# Nanobody variants against xanthine phosphoribosyltransferase

The target is xanthine phosphoribosyltransferase from *Agathobacter rectalis*.

Target sequence: MKELQDRILKDGQVIGTNILKVNKFINHQVDPVLMEHIGEDFANHFADKGITKVVTIESSGIAPALMAAAKMNVPLVILKKQPSKTLHNDLYQTQVTSFTTEKSYELTLSRDVISEDDNILLIDDFMADGEAATGAIRLLRMAHATVAGIGILIEKSFQPGRRKINEQGYEVYSLARIKYMDEYQIDFIEEN

Starting nanobody (numbered sequentially, not by an antibody scheme): QVQLQESGGGLVQAGGSLRLSCTTSGFTEGIKASSWFRQAPGEEREFVGAITGSGSSTDYADSVKGRFTISRDNAKNTFYLQMNSLKTEDTAVYYCAAVGKLGTNRYDPDQYAYWGQGTQVTVSS

Computed backbone of the complex, before any changes:
């Protein structure tokens, strides 16, 4: 998606070679017109997949996922994070550990908003090592729901996330794919 | 309106030093990258070096590494080129350049939206 690539070049900030800050338009301030266009892109790409619900992970994935869900006329389901491993009878739960940060959290899905009849579009803001997406897929499998596709705003394609998700049998559709970045420049992959 | 102005050029003997300054004004959303280019008569503009808007990173052409240093003073809206151990081959018009967004190639003059007028550096033997 060229509009997103252009916005990253204009308003993004790279720290070192592995951190992209998008504070001004995605995850601290949200540009609602950009989010609407992102939602339309996902809705158009996944139009033939019979999506019944959009799923995202809190917090920064909510805005683009809500716009996609609105365009597709389906509910948005939000996976919640918690620091405790306390078991809840009304939740599906799984542990997610980021290999980049070595931080762990519990990812949760409410049992009453998902069923085996659901056909899911998973949307997230970033993909790097793929651990968050893998955790989300694990929760959806515990609910016996079908993951019909995965939409990513910004993919760090120099990291293994896409490959790990493809090896699990899922297609990844990304709006901005970064081949290389440093504090001066970003080199994009043009294929989604 | 964005403006860049070079100063500090002149005549110097080989082995000598010069410090060029580039004063910037009119940037409303900040500078992502600043660079120095040079052009000798009959040649194309050549990358000399770059510094990020924050000053966190520098990069240099191989022909100037170890001899030239780029720095910046954001309080004065100025960035500098310290040129040491000057050679006759360093004789050129020196241009400062800046851009307010990330590019795809920092060595390409077309990546930079804003340019100064140039300052002559002449290195005599």
């Amino acid at each position: 998606m060229k509009e997103l690539q252009d916005r990253i070049l204009k308003d993004g900030q790279v720290i070192g070679t592995n951190i992209l800050k998008v504070n001004k338009f995605i995850n601290h301030q949200v540009d609602p017109v950009l989010m609407e266009h992102i939602g339309e892109d996902f809705a158009n790409h996944f139009a033939d997949k019979g999506i019944t619900k959009v799923v995202t992970i809190e917090s920064s994935g909510i805005a683009p996922a809500l716009m996609a869900a609105a365009k597709m006329n389906v509910p948005l389901v939000i996976l919640k994070k918690q620091p405790s491993k306390t078991l809840h009878n009304d939740l599906y739960q799984t542990q997610v550990t980021s290999f980049t940060t070595e931080k762990s959290y519990e990812l949760t899905l409410s049992r009453d908003v998902i069923s085996e009849d659901d056909n899911i579009l998973l949307i997230d803001d970033f993909m790097a090592d793929g651990e968050a997406a893998t955790g989300a897929i694990r929760l959806l499998r515990m609910a016996h729901a079908t993951v019909a596709g995965i939409g990513i705003l910004i993919e760090k394609s120099f990291q293994p996330g896409r490959r790990k998700i493809n090896e699990q049998g899922y297609e990844v559709y990304s709006l901005a794919r970064i081949k290389y970045m440093d504090e001066y420049q970003i080199d994009f992959i043009e294929e989604n | 309106q964005v403006q860049l102005q070079e100063s500090g050029g002149g005549l110097v003997q080989a082995g000598g030093s010069l410090r060029l300054s580039c004063t910037t004004s009119g940037f409303t959303e900040g500078i992502k990258a600043s660079s120095w280019f040079r052009q000798a008569p009959g040649e194309e503009r050549e990358f000399v070096g770059a510094i990020t808007g924050s000053g966190s990173s520098t990069d240099y052409a191989d022909s100037v590494k170890g001899r030239f240093t780029i720095s910046r003073d954001n309080a004065k809206n100025t960035f500098y080129l310290q040129m040491n151990s000057l050679k006759t081959e360093d004789t050129a018009v020196y241009y400062c350049a800046a851009v307010g967004k990330l590019g795809t190639n920092r060595y390409d003059p077309d990546q930079y939206a804003y340019w100064g007028q140039g300052t002559q550096v002449t290195v005599s033997s």

However plausible they look, all structures and binding effects here are computed predictions, not measurements.

## S56K/L102Q/T104N

The predicted binding outlook for S56K/L102Q/T104N is negative. The binder gains a positive charge in CDR2 and two amides in CDR3, one replacing a hydrophobic leucine. Neither the start nor this variant can be placed reliably on the target, so contacts cannot explain the result. The start remains the working design.

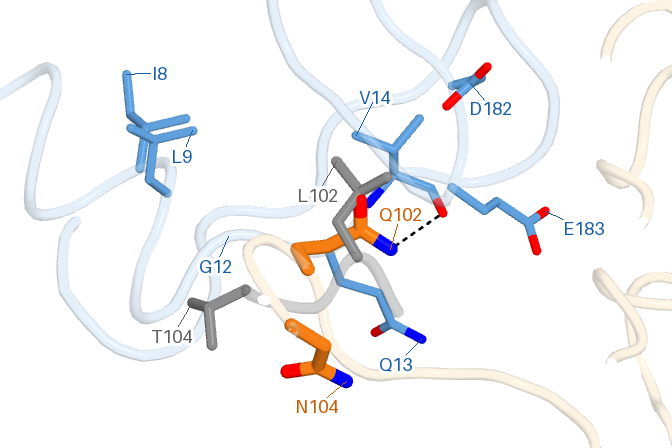
L102Q and T104N near target L9, V14 and E183, with the old binder laid onto the new pose, old side chains gray, new ones orange and target residues blue. The close-ups each come from a single predicted structure, whose polar contacts are dashed; the discussion ignores those that don't recur across predictions.

## T52H

The modelled interaction with the target suffers in the T52H variant. A small, branched CDR2 side chain becomes a bulkier imidazole ring. The binding mode is still uncertain, so I can't blame a particular clash, and the change is dropped.

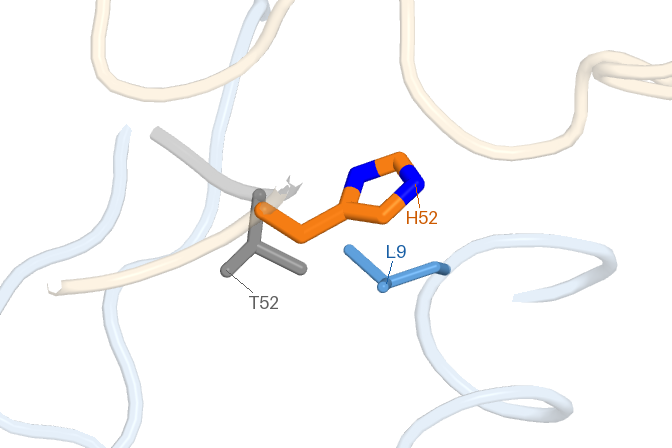
T52H and target L9, with the old binder laid onto the new pose.

## K32R/T104S

With K32R/T104S, binding is expected to decrease relative to the working design. Both changes are conservative, keeping the charge in CDR1 and the hydroxyl in CDR3. No dependable pose emerges, and neither is kept.

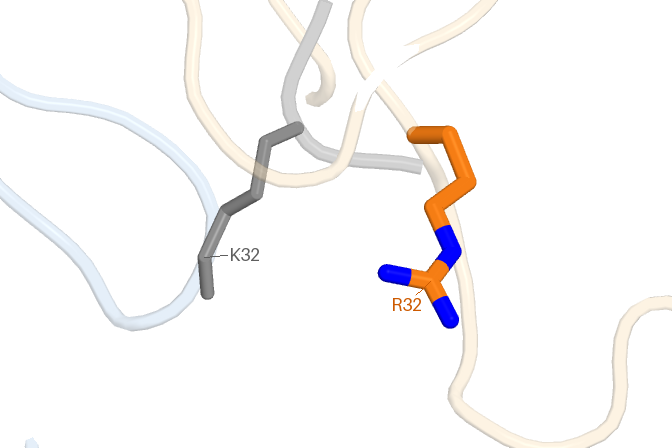
K32R, with the old binder laid onto the new pose and no target residue near enough to draw.

## R106T

The binder takes the change R106T, and the predicted outcome is a decline. CDR3 gives up a long, positively charged side chain for a short neutral one. The docking is too uncertain to say what that costs, and R106 stays.

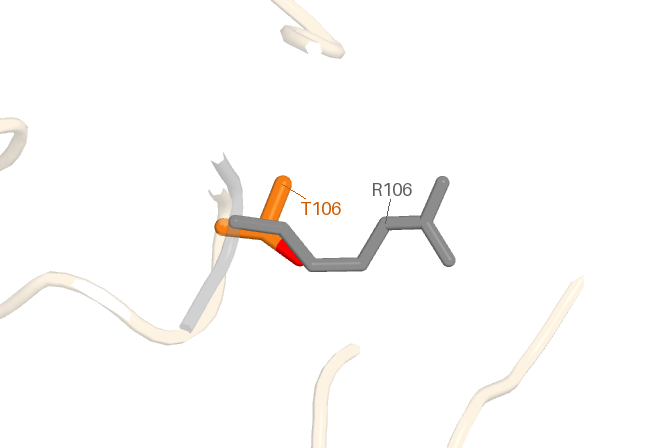
R106T, with the old binder overlaid on the new pose and no target residue in drawing range.

## N105S/R106P

For N105S/R106P, the computed outlook is unfavorable. Proline removes both the charge and a backbone NH, and restricts the shapes CDR3 can adopt. Any of that could matter, as could the serine, but no trustworthy complex separates them. Both changes are discarded.

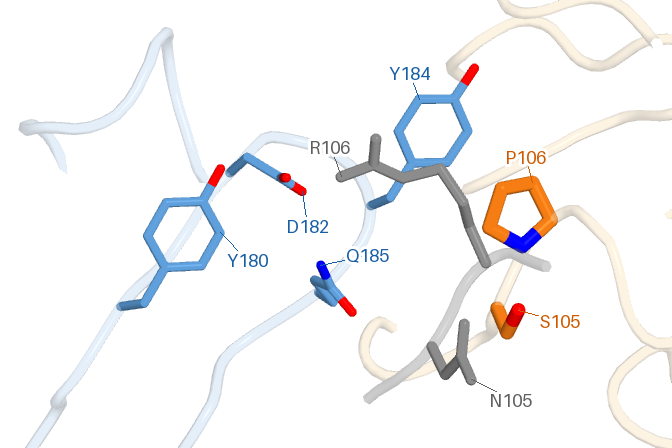
N105S and R106P with target Y180, D182, Y184 and Q185.

## G103R/T104Y

The interaction between the target and the G103R/T104Y variant is predicted to suffer. Two large side chains enter CDR3 and a flexible glycine goes. The binder still finds no convincing position, so the cause stays open and the working design is unchanged.

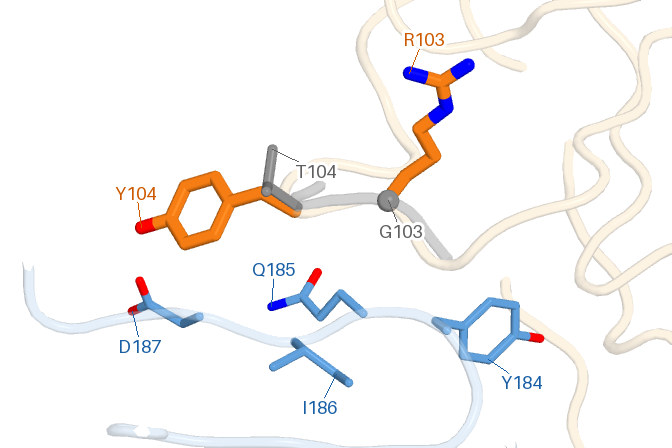
G103R and T104Y beside target Y184, Q185, I186 and D187.

## L102V

Once L102V is in, binding is expected to fall below that of the working design. Valine keeps this CDR3 position hydrophobic but has less reach. Whether that matters can't be read from such unsettled poses, and L102 is retained.

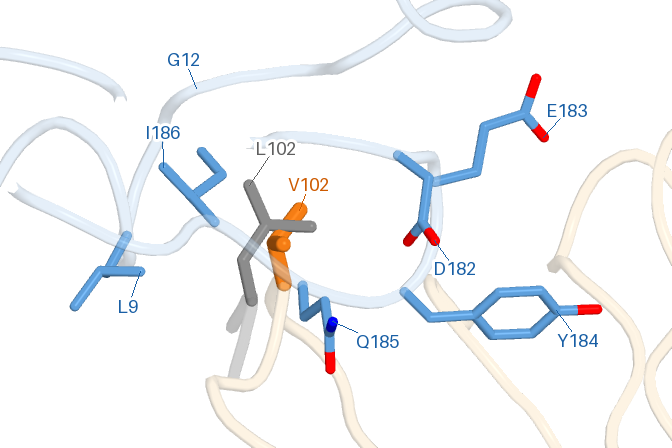
L102V with target residues including L9, Y184 and I186.

## I51W/R106E

Making I51W/R106E brings a decline in predicted binding. It combines a large indole in CDR2 with a charge reversal in CDR3. There is again no reliable interface to interpret, and the start carries on as the working design.

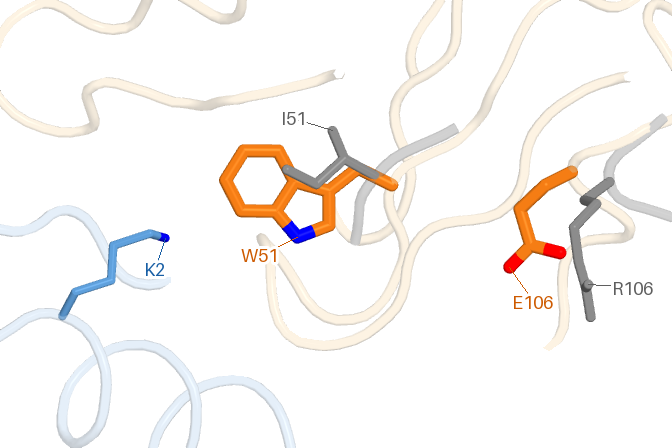
I51W and R106E with target K2, the old binder laid onto the new pose.

## A33I

The predicted binding outlook for A33I is strongly positive. The binder now has a well-defined pose, in which I33 of CDR1 rests against target Y184. A reasonable inference is that isoleucine offers the aromatic ring a hydrophobic surface that alanine's methyl is too small to supply. As the only change, A33I gets the credit, and this variant becomes the working design.

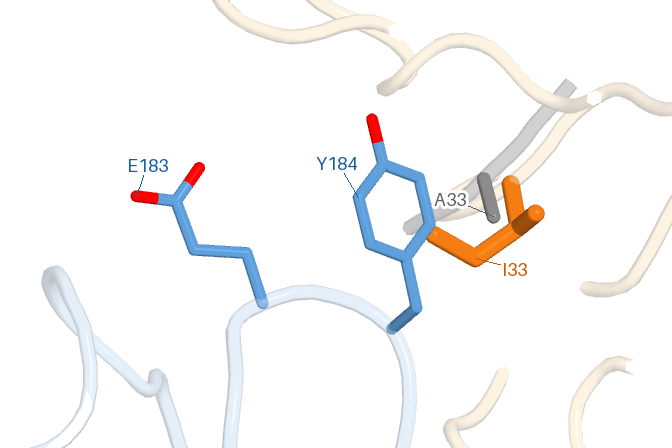
A33I next to target E183 and Y184.

## I33L/T58R

The modelled interaction suffers badly with I33L/T58R. In the working design, binder I33 lies against target Y184, and the backbone of binder T58 in CDR2 hydrogen-bonds to that same tyrosine. The variant loses its defined pose altogether. Leucine's different branching may fit the ring poorly, or arginine may disturb CDR2, but the pair doesn't tell us which. Neither is kept.

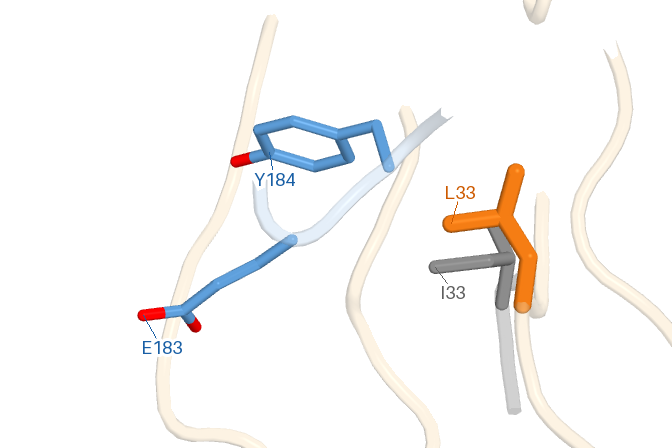
I33L next to target E183 and Y184.

## K32Q/R106K

With K32Q/R106K, binding is expected to drop far below the working design. Binder K32 normally hydrogen-bonds to the backbone of target G12. Binder R106 forms a salt bridge with target D182, leans on Y184, and hydrogen-bonds to Q185 through both backbone and side chain.

After the changes, the binder can no longer be placed reliably. Lysine keeps the charge at 106 but lacks arginine's flat, multi-donor guanidinium, while glutamine removes the charge at 32. Either could be responsible, and both are dropped.

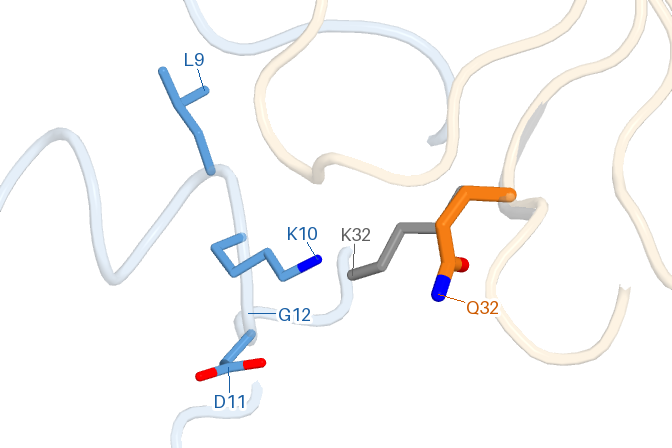
K32Q near target L9, K10, D11 and G12, with the variant laid onto the earlier design's pose.

## T104M/R106N

The binder takes T104M/R106N, and the predicted outcome is a steep decline. No credible pose remains to support the backbone hydrogen bond from binder T104 to target Q185, or the network around binder R106. Asparagine is short and neutral, so it cannot replace the salt bridge to target D182. That makes it a suspect, although the methionine isn't cleared. The working design still carries only A33I.

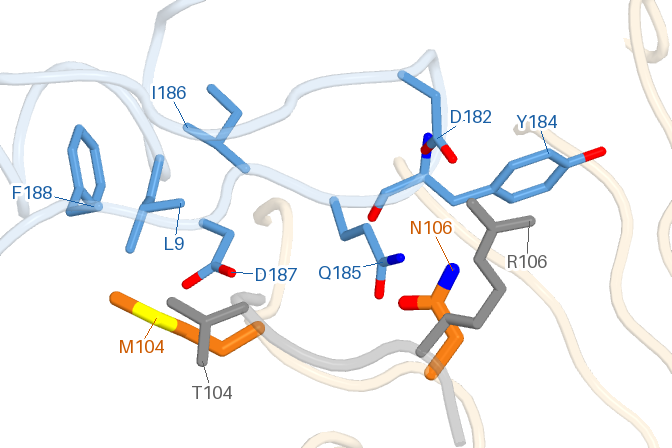
T104M and R106N with target residues including D182, Y184, Q185 and F188.

## E29F/G103I/T104Y

For E29F/G103I/T104Y, the computed outlook is positive. Binder G103 already makes a backbone-to-backbone hydrogen bond with I186 on a target strand, and I103 extends that pairing to Y184. A beta-branched residue may favor the extended shape this requires.

Binder Y104 keeps the backbone bond to target Q185 and adds packing against L9 and F188. Position 29 in CDR1 has no consistent target contact before or after, and binder K101 loses its packing on target K10. The gain can't be assigned to one change, and all three enter the working design.

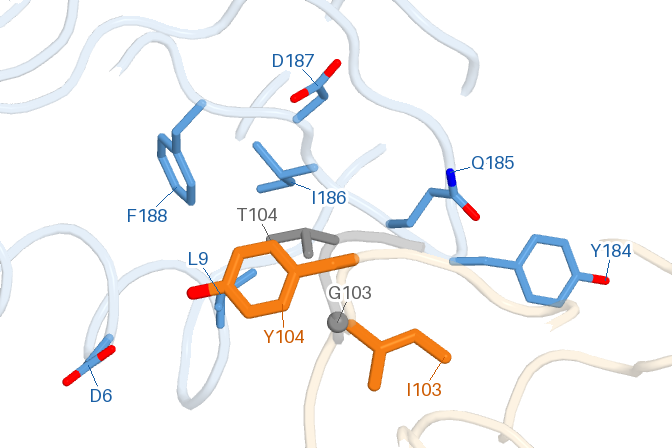
G103I and T104Y with target residues including L9, Y184, I186 and F188.

## I103V/Y104T

The predicted interaction benefits from I103V/Y104T. Binder V103 preserves the backbone pairing with target Y184 and I186 and also nestles against Q185. The restored T104 touches target L9 but gives up tyrosine's F188 contact and the backbone bond to Q185.

Those losses don't explain an improvement, though smaller side chains may let the loop sit more comfortably along the strand. Both changes carry forward, alongside E29F and A33I.

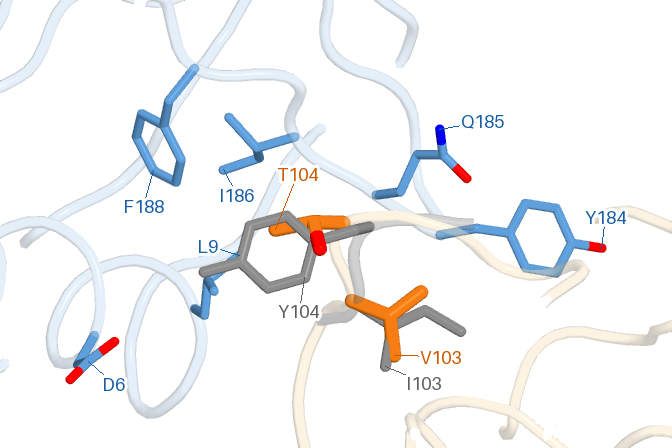
I103V and Y104T with target residues including L9, Q185 and F188.

## T104W

Once T104W is introduced, binding is expected to decrease relative to the working design. Threonine sits against target L9, whereas tryptophan loses that contact and only grazes Q185 and I186. The indole presumably fits this spot poorly, so its extra surface goes unused. T104 stays.

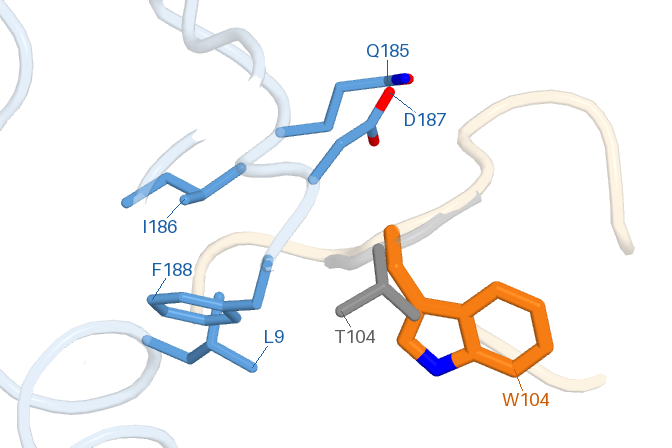
T104W with target residues including L9, Q185 and I186.

## L102T/T104L/N105H

Changing the binder by L102T/T104L/N105H gives a decline in predicted binding. Binder T102 keeps leucine's backbone bond with target L9 and its packing on L9, Y184 and I186, and adds Q185. Binder L104 reaches target F188 as well as L9, while position 105 only brushes Q185 either way.

The contacts alone don't account for the decline. A polar threonine may suit the hydrophobic surroundings of 102 less well, but that change isn't isolated. The variant is set aside.

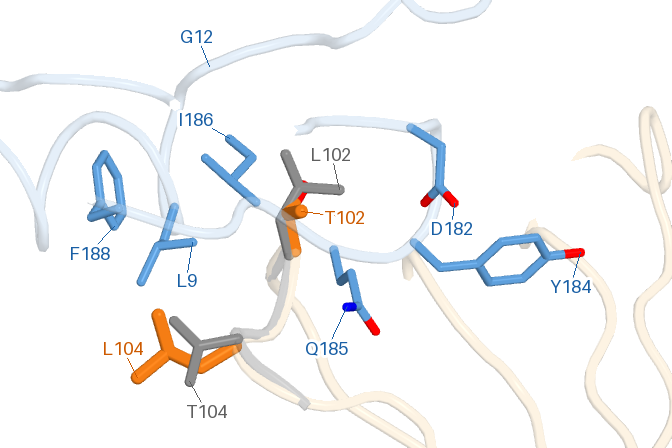
L102T and T104L with target residues including L9, Y184, I186 and F188.

## T52S/K101G/V103I

The predicted outlook for T52S/K101G/V103I is strongly negative. Binder S52 still meets target Y184, and position 101 still only skims L9 and K10. Binder I103 keeps the backbone pairing but loses valine's packing on target Q185. Elsewhere, binder L102 gains contact with target V14, and binder K32 loses its hydrogen bond to the target K10 backbone.

Glycine might loosen CDR3, and isoleucine might fit less well than valine, but these modest shifts don't clearly explain so large a drop. None of the changes is kept.

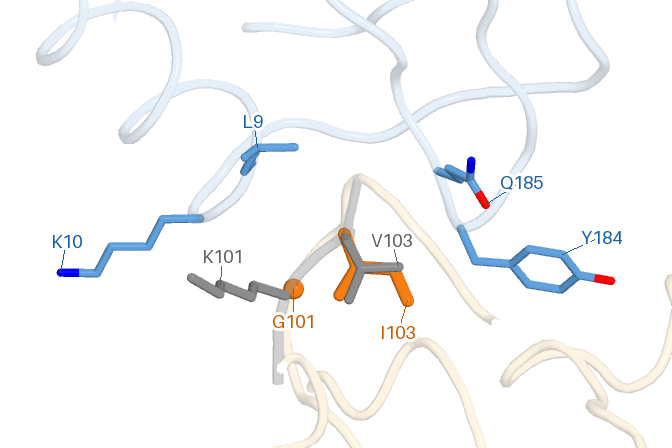
K101G and V103I with target L9, K10, Y184 and Q185.

## What this target wants from a binder

The best design overall is E29F/A33I/G103V relative to the start, with far better predicted binding and a confidently modelled interface.

Final sequence: QVQLQESGGGLVQAGGSLRLSCTTSGFTFGIKISSWFRQAPGEEREFVGAITGSGSSTDYADSVKGRFTISRDNAKNTFYLQMNSLKTEDTAVYYCAAVGKLVTNRYDPDQYAYWGQGTQVTVSS

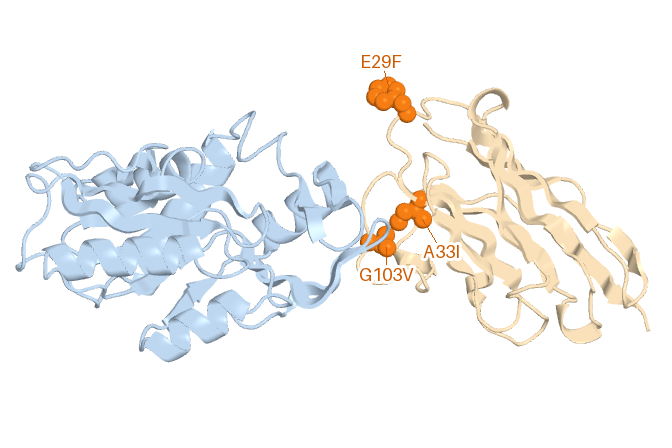
The whole final complex, with the target pale blue, the binder pale orange and side chains that differ from the start as orange spheres.

The predictions favor a binder that surrounds target Y184. Binder I33, A50, T52, S57, L102 and R106 all pack against this loop tyrosine, and S57 and T58 hydrogen-bond to it. Isoleucine at 33 is the best-supported choice, since it brings a large predicted gain on its own.

In CDR3, they favor a hydrophobic leucine at 102 against target L9 and I186, a compact beta-branched valine at 103 whose backbone pairs with Y184 and I186, and a modest threonine at 104 beside L9. Polar contacts complete the site: binder R106 with target D182 and Q185, binder K32 with the backbone of target K10 and G12, and binder S56 with target E183. Binder F29 has no demonstrated role.

The predictions argue against tryptophan at 104 and against replacing R106, since every variant that does so fares worse. Even the conservative I33L and R106K deserve caution, as each belongs to a pair of changes that erases the defined pose.